The starting design was an 83-residue minibinder modelled against a DUF2202 domain-containing protein from an unclassified Sulfurovum. All structures and binding effects described here were computed, and experiments might show otherwise.

Target sequence: MSINTNPGDVLTEDQKDMLFFIYEGEKVARDVYITLGKIHKDEYTFAMMQFAEQRDIDCARDLCDTYGVETSHINESTVGKFKSTVLQTLYDACTEKGTRSLHDALEVGKYIEATDIEDLEQASVSMPSDVVHVYENMKQRNLRHLRAFQLALSKAA

Starting binder sequence: GFNYKVESFKDAIEKLIDITEEYLSKVEENGGPTLEDEKIYFYKVNMVLELVPDDNNEFADYVVEKIEDAKKVLKYLKEKLAE

Structure prediction before any mutation:
């Protein structure tokens, strides 16, 4: 396999699968925050985060488009449905836990942001420089989101 | 929820200054910060930061890092506006 840093190069099937996984993972985050925001209406962090996650979804979709990874079979307007069974399980578990209490919902938020940072880090290892650049920007935003959840937890105690 | 639109990086800085000054005015009025005013300030700041282009991560990081010290944030924002 040739790891080429030039934008637009043909990716392997594993690299394409990773682009799609990251894309659907960002939708998991948005959909969890939509769901928990409807339950915990006084906690502004969820309203903020669903807005922030839409930006990440858009960035990830644009990368998929660039590299010929189909996303049109995902209806982004449908909350809580995913092609990946791993991500479907994650959404279901996160919303179940986050429904129990505000504290649990904020802990779910921390978990999602920390996991996404790790996933972006791992996904970047074998990608072209344009993908790495987008994922690095997403990671930097997620670090700020993680801090926002940490701060919200500290104020809820 | 609040829906913010920003027209430029300069516009974002100006909005952040307004948000921070409003919060500091409430702190003075109340003789200290309240949890609700602080939460609204955090929310409004973060919403505007989400609209700032990615080539300004250093700016966004500083504001978030210092967000609990609104006077320091305000000083930084005014310095950035003057650049």
């Amino acid at each position: 396999m040739s790891i080429n840093t030039n934008p637009g190069d043909v990716l392997t099937e594993d690299q394409k699968d990773m682009l799609f996984f990251i894309y659907e993972g960002e939708k998991v985050a948005r959909d969890v925050y939509i769901t928990l925001g409807k339950i915990h209406k006084d906690e502004y962090t969820f309203a903020m985060m669903q807005f922030a996650e839409q930006r990440d979804i858009d960035c990830a979709r644009d990368l998929c488009d660039t590299y010929g990874v189909e996303t049109s079979h995902i209806n982004e307007s449908t909350v809580g449905k995913f092609k990946s069974t791993v991500l479907q399980t994650l959404y279901d578990a996160c919303t179940e836990k986050g429904t129990r209490s505000l504290h649990d919902a904020l802990e779910v938020g921390k978990y999602i942001e920390a996991t996404d940072i790790e996933d972006l880090e791992q996904a970047s290892v074998s990608m072209p420089s344009d993908v790495v650049h987008v994922y690095e920007n997403m990671k930097q935003r997620n670090l700020r989101h993680l801090r926002a959840f940490q701060l919200a937890l500290s104020k809820a105690a | 929820g609040f829906n913010y639109k920003v027209e430029s990086f300069k516009d974002a800085i100006e909005k952040l200054i307004d948000i921070t000054e409003e919060y500091l005015s409430k702190v003075e009025e109340n003789g200290g910060p309240t949890l609700e005013d602080e939460k609204i300030y955090f929310y409004k700041v973060n919403m505007v930061l989400e609209l700032v282009p990615d080539d300004n991560n250093e700016f966004a990081d500083y504001v978030v890092e210092k967000i609990e010290d609104a006077k320091k944030v305000l000083k930084y924002l005014k310095e950035k506006l003057a650049e």

The binder rested its second and third helices on a helical face of the target. The second helix covered target Tyr44, Met48, Phe51 and Leu151, with binder Glu50 hydrogen-bonded to target His145. In the following loop, binder Asp54 formed salt bridges with target Arg55 and Arg141, while the third helix ran along target Arg144 and Arg147. Each variant was built on and compared with the reference, the best design up to that point. All mutations were in the binder.

Tyr43→Lys replaced a ring that lay against target Tyr44 and Met48. The calculation disfavored it. Lysine reached only Tyr44, and binder Ile40 lost its hold on that residue. A charged side chain probably suited this largely nonpolar patch poorly.

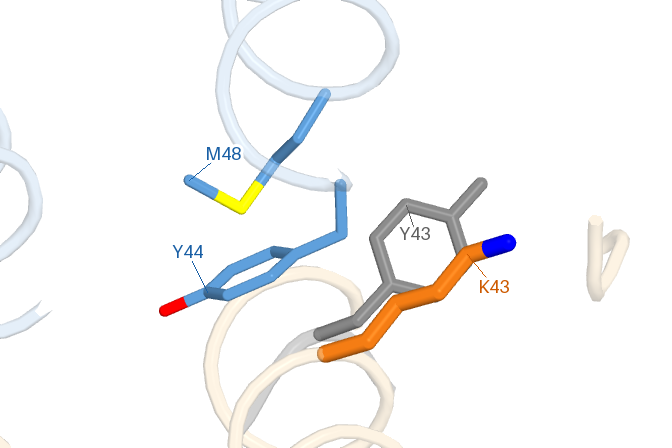
Tyr43→Lys beside target Tyr44 and Met48, with the old side chain in gray, the new one in orange and target residues in blue. In every panel, a dashed line is a polar contact in that particular model; only those that persist from model to model count as bonds in the text.

Glu50→Asn + Asn57→Asp altered two polar contacts. Glu50 had touched target Phe51 and Ala52 and hydrogen-bonded to His145 and, through backbone, Arg55; Asn57 had hydrogen-bonded to target Arg144. The variant scored far below the reference. No reliable binding pose emerged, and the damage could not be assigned to either mutation.

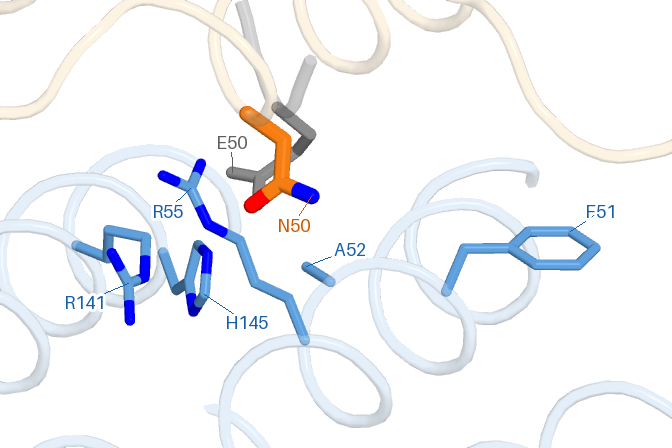
Glu50→Asn with target Phe51, Ala52, Arg55, Arg141 and His145.

Asn46→Phe enlarged a second-helix residue that touched only target Met48. It was predicted to strengthen binding and became the reference. The ring spanned target Met48, Ala148 and Leu151, and burying this nonpolar surface apparently outweighed the loss of contacts from binder Ile40 to target Tyr44 and binder Phe42 to target Leu151.

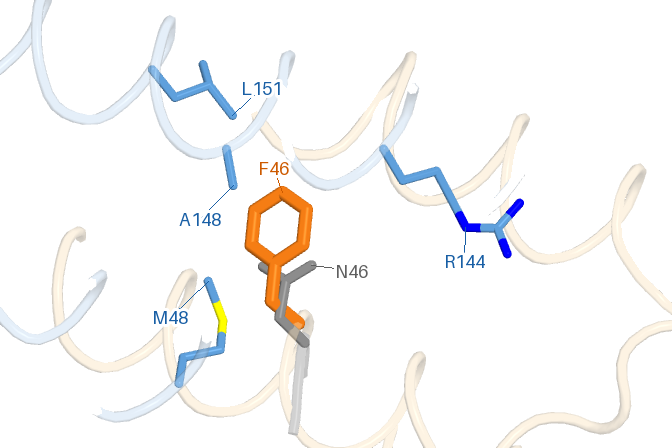
Asn46→Phe among target Met48, Arg144, Ala148 and Leu151.

Phe42→Glu + Val52→Ile changed a ring lying against target Lys155 and a loop residue that grazed target Arg55. The pair was favored by the calculation and carried forward. Glu42 formed a salt bridge with Lys155, binder Lys39 also came against that lysine, and Ile52 made a backbone hydrogen bond to Arg55. Either mutation could have supplied the gain.

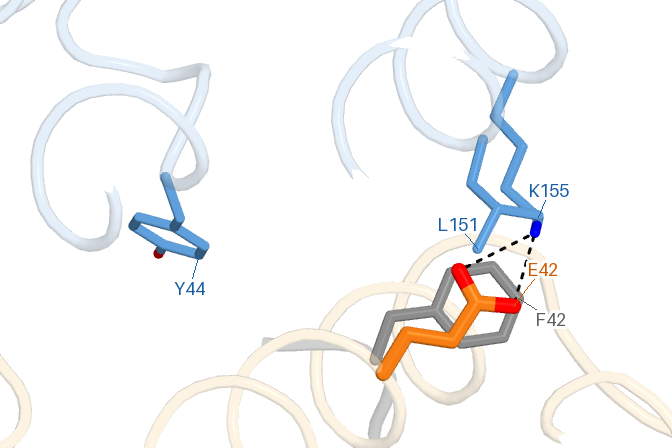
Phe42→Glu near target Tyr44, Leu151 and Lys155.

Phe46→Ile exchanged the ring spanning target Met48, Ala148 and Leu151 for a branched aliphatic group. Predicted binding weakened sharply. Isoleucine retained only Met48, suggesting that this site needed reach as well as hydrophobicity.

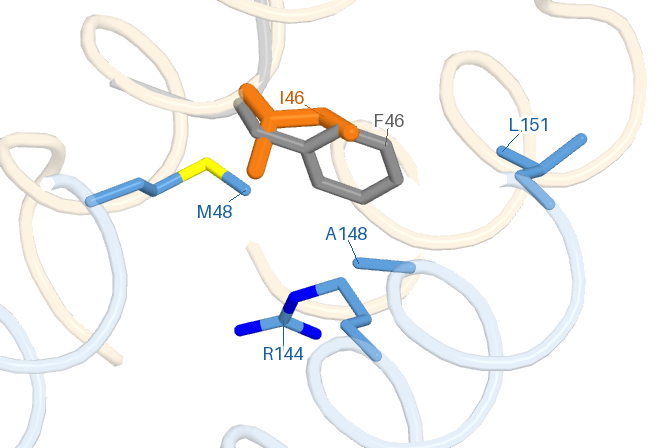
Phe46→Ile among target Met48, Arg144, Ala148 and Leu151.

Phe46→Tyr + Asp61→Asn added a hydroxyl to the same ring and neutralized a salt-bridge partner of target Arg144. The variant scored level with the reference and was not adopted. Tyr46 kept target Met48 and Ala148 and hydrogen-bonded to the Arg144 backbone, while contact with Leu151 passed to binder Glu42. Asn61 hydrogen-bonded to target Gln140 and Arg144. Both mutations may have been neutral, or their effects may have cancelled.

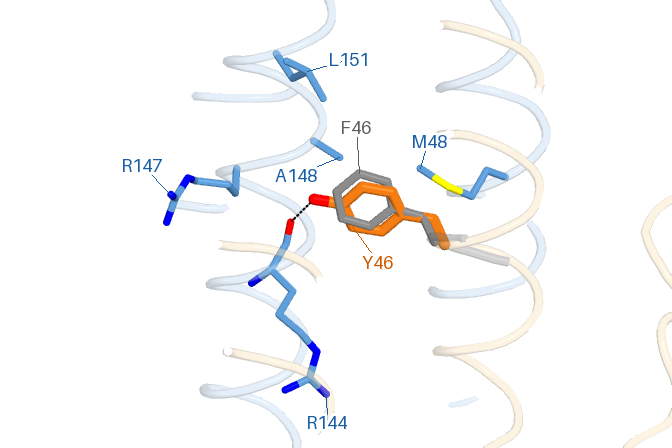
Phe46→Tyr with target Met48, Arg144, Arg147, Ala148 and Leu151.

Glu42→Val + Glu50→Asp removed the acid paired with target Lys155 and shortened the one contacting target Ala52, Arg55 and His145. The calculation strongly disfavored the combination. Val42 touched target Leu151 instead, and Asp50 kept its hydrogen bonds but lost Ala52. Binder Phe46 also parted from Leu151, and Ile52 lost its bond to Arg55. The shorter acid may have pulled the helix out of place, although it was not tested alone.

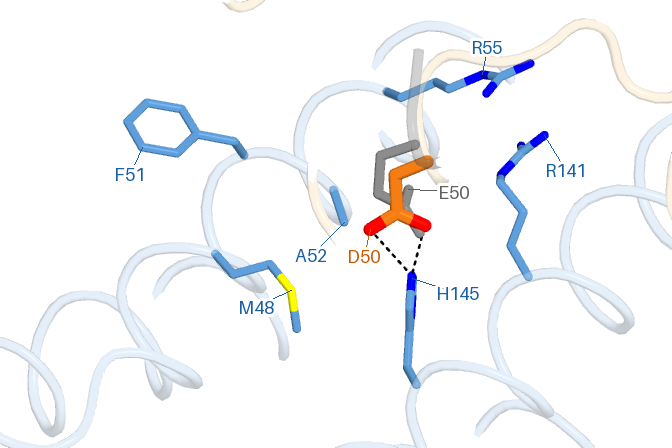
Glu50→Asp with target Met48, Phe51, Ala52, Arg55, Arg141 and His145.

Pro53→Ser + Asp61→Asn changed a loop proline at the fringe of target Arg55 and the acid paired with target Arg144. This variant scored above the reference and replaced it. Ser53 remained peripheral, while Asn61 again hydrogen-bonded to target Gln140 and Arg144. The amide bridging two side chains, a more flexible loop, or both might explain the gain.

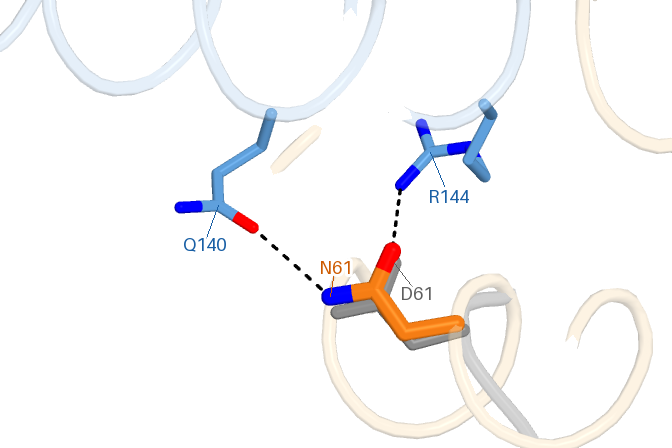
Asp61→Asn beside target Gln140 and Arg144.

Glu36→Phe put a ring at a position that only brushed target Tyr44. It was predicted to weaken binding. Phe36 found no stable partner, so the contacts did not explain the decline; leaving a hydrophobic group exposed was one possible cause.

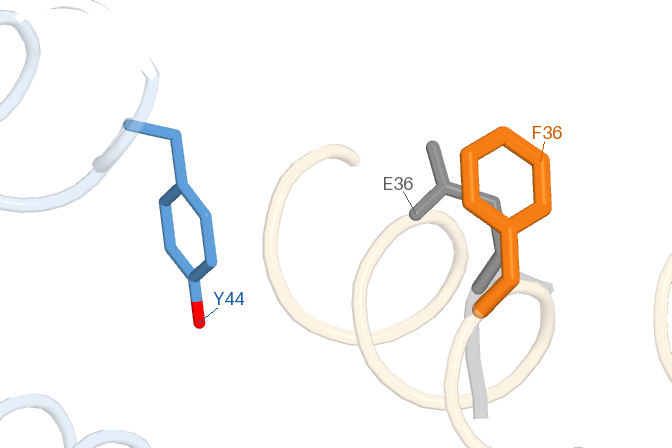
Glu36→Phe near target Tyr44.

Glu36→Asp + Tyr43→Met shortened that peripheral acid and replaced the ring on target Tyr44 and Met48. Predicted binding was essentially unchanged, and the reference stood. Asp36 made no lasting contact, and Met43 touched only Tyr44. Since lysine had also lost Met48 here, its penalty more likely reflected its charge than the missing contact.

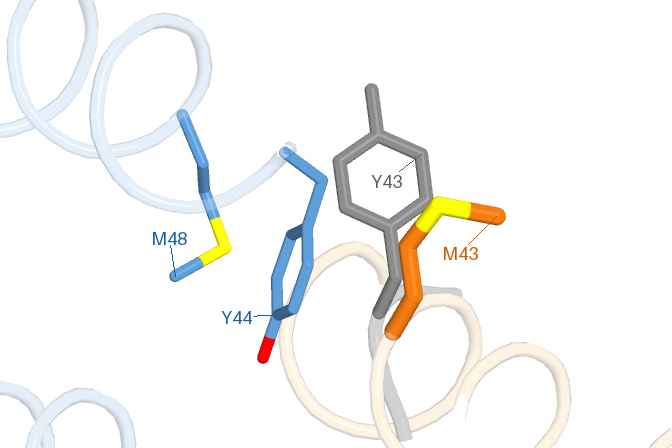
Tyr43→Met beside target Tyr44 and Met48.

Glu38→Ile + Ile40→Ala changed residues resting on target Lys155 and Tyr44, respectively. The calculation showed no clear preference, and neither was kept. Ile38 still lay against Lys155, whereas Ala40 fell short of the target, suggesting that these edge contacts contributed little.

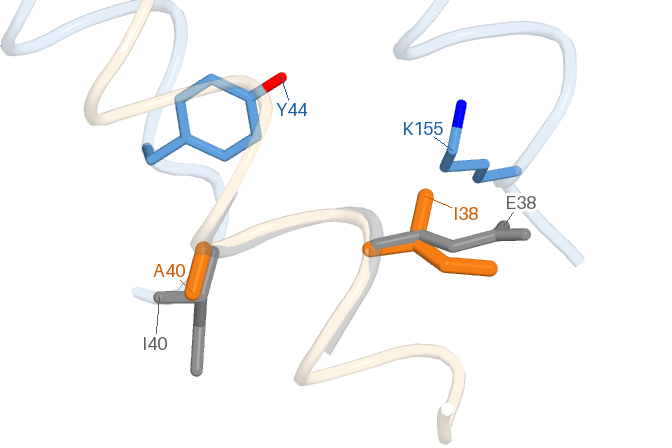
Glu38→Ile and Ile40→Ala with target Tyr44 and Lys155.

Glu36→Trp + Glu68→Tyr substituted aromatics for the acid skimming target Tyr44 and for one that paired with target Arg147 and touched Leu151. The result fell far below the reference in the calculation. Trp36 had no steady partner, and Tyr68 kept Leu151 but lost the salt bridge. New polar contacts from binder Glu38 and Asp55 evidently did not compensate. The lost charge pair and an exposed ring were both plausible causes.

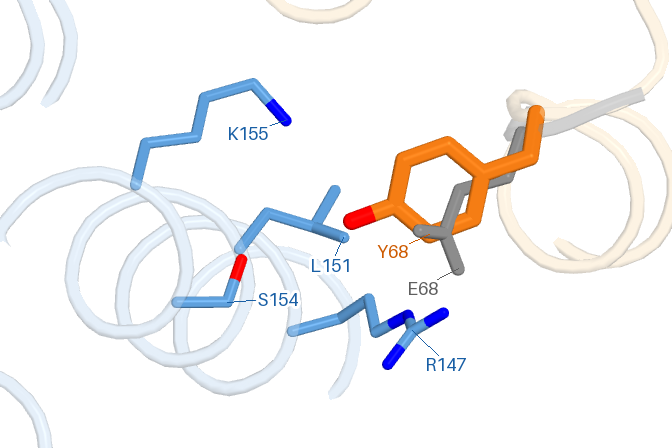
Glu68→Tyr with target Arg147, Leu151, Ser154 and Lys155.

Leu35→Ile + Glu68→Asp modified a contact with target Lys155 and shortened the acid on target Arg147 and Leu151. The variant scored about the same as the reference, which was retained. Ile35 drew back from Lys155, and Asp68 preserved the salt bridge while releasing Leu151. Charge therefore seemed more important than length at binder position 68.

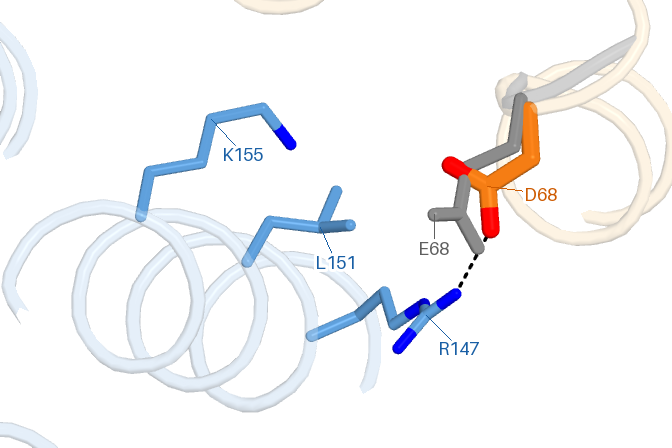
Glu68→Asp near target Arg147, Leu151 and Lys155.

Tyr43→Met + Ala60→Asp replaced the ring on target Tyr44 and Met48 and a small third-helix residue lying against target Arg144. The pair was predicted to weaken binding greatly. Met43 again kept only Tyr44. Asp60 formed a salt bridge with Arg144, but hydrogen bonds from binder Ile52 to target Arg55 and binder Asn57 to target Asn137 disappeared. Because Met43 had been tolerated earlier, Asp60 was the likelier cause, perhaps through crowding.

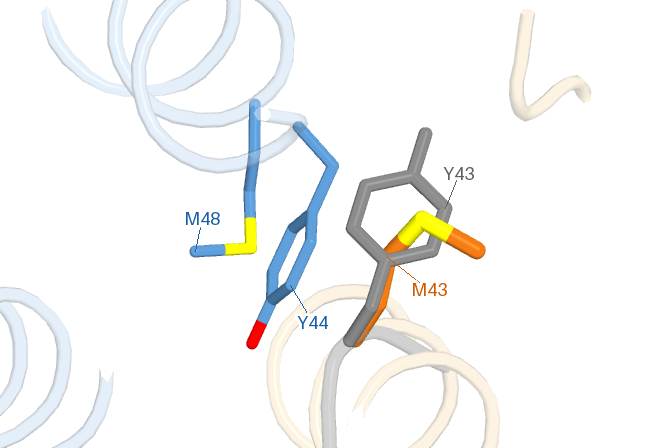
Tyr43→Met with target Tyr44 and Met48.

Phe9→Leu altered a first-helix residue with no regular target contact. Predicted binding hardly moved, and the mutation was not kept. Leu9 likewise stayed clear of the target, consistent with a position outside the interface.

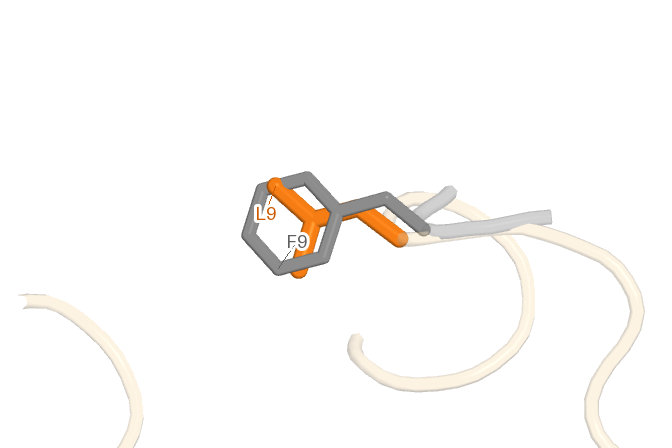
Phe9→Leu, with no target residue close enough to be drawn.

Phe46→Leu + Glu50→His changed both the ring on target Met48, Ala148 and Leu151 and the acid at target Ala52, Arg55 and His145. The calculation disfavored this by a wide margin. Leu46, like isoleucine, reached only Met48. His50 touched Met48, Ala52 and His145 and kept the backbone bond to Arg55, but no longer hydrogen-bonded to His145. Either loss could have contributed.

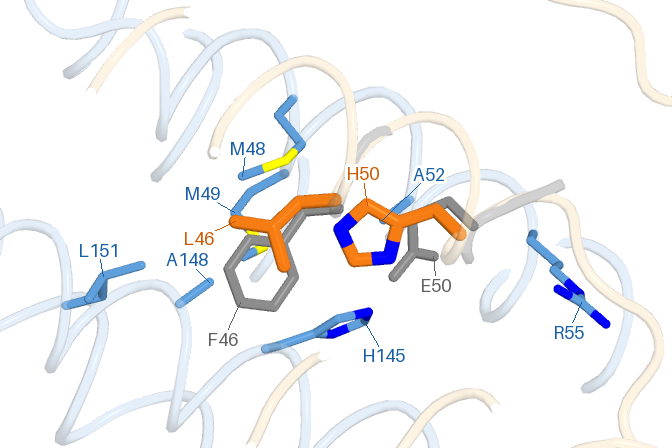
Glu50→His and Phe46→Leu with target Met48, Met49, Ala52, Arg55, His145, Ala148 and Leu151.

Phe2→Leu + Asn3→Val changed the N-terminal loop, where Phe2 touched target Phe51 and Asn3 had no steady partner. The variant scored on a par with the reference and was set aside. Neither new residue engaged the target, so this aromatic contact appeared dispensable.

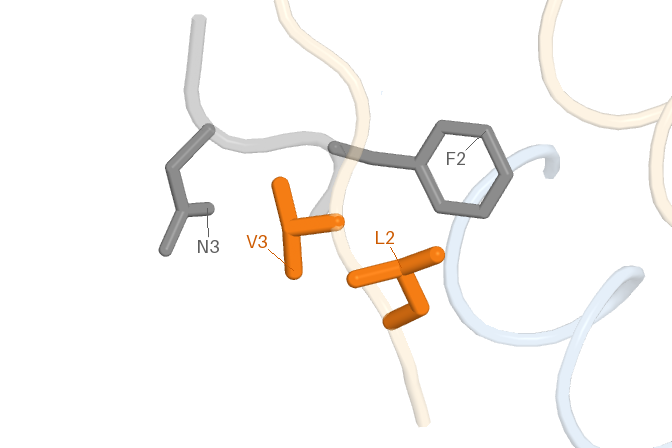
Phe2→Leu and Asn3→Val, with the old binder laid onto the new pose and no target residue close enough to be drawn.

Glu42→Met removed a salt bridge to target Lys155. The calculation was indifferent, and glutamate stayed. Met42 lay along the lysine while binder Glu38 and Glu68 formed salt bridges to it, suggesting that neighboring acids could take over.

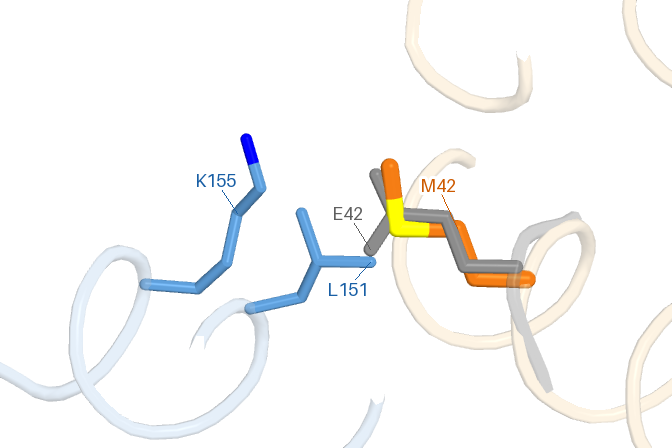
Glu42→Met near target Leu151 and Lys155.

Phe2→Trp + Ala60→Asp enlarged the residues touching target Phe51 and Arg144, respectively. The variant scored below the reference. Trp2 lost contact, and Asp60 again paired with Arg144. As the Phe2 contact had seemed expendable, suspicion again fell on Asp60, though it was never isolated.

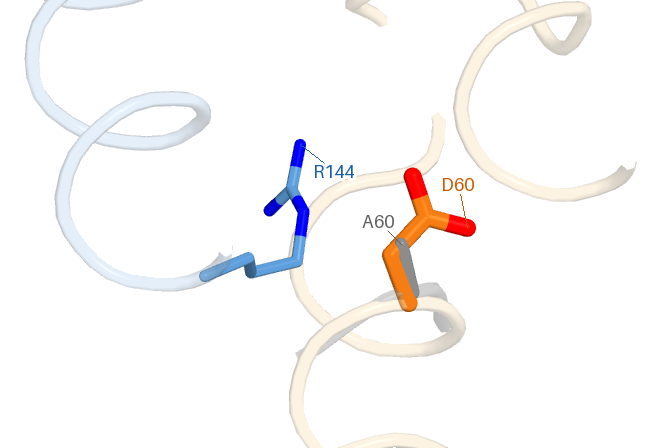
Ala60→Asp beside target Arg144.

The best design overall carried Phe42→Glu + Asn46→Phe + Val52→Ile + Pro53→Ser + Asp61→Asn. It scored far above the starting design, with a confidently predicted interface.

Final binder sequence: GFNYKVESFKDAIEKLIDITEEYLSKVEENGGPTLEDEKIYEYKVFMVLELISDDNNEFANYVVEKIEDAKKVLKYLKEKLAE

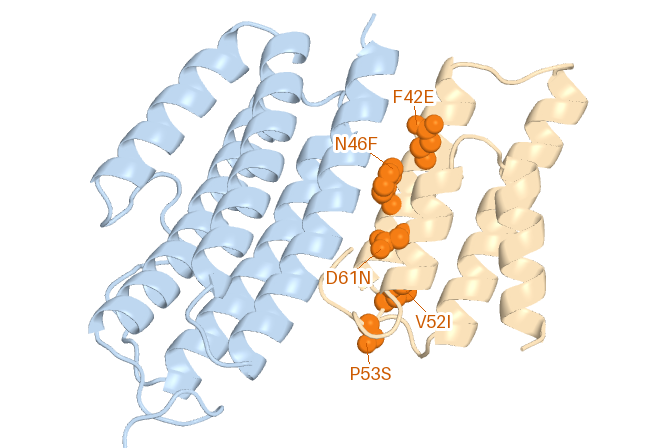
The final complex, with the target in pale blue, the binder in pale orange and side chains differing from the start as orange spheres.

Overall, the predictions favored an aromatic ring at binder position 46, reaching from target Met48 to Ala148 and Leu151; this was the only gain traced to a single mutation. They also favored glutamate at binder position 50 facing target His145, although its replacements always came with a second mutation. Binder position 43 suited an uncharged, fairly hydrophobic side chain against target Tyr44.

Around this center, the favored design met the target's basic residues with acids and amides: binder Asp54 at target Arg55 and Arg141, Asn57 and Asn61 at Arg144, and Glu68 at Arg147, where aspartate also appeared acceptable. Target Lys155 accepted an acid from several positions. The predictions argued against isoleucine or leucine at binder position 46, lysine at 43, aromatics at 36 and probably aspartate in place of the small Ala60, where an added salt bridge never came with better predicted binding.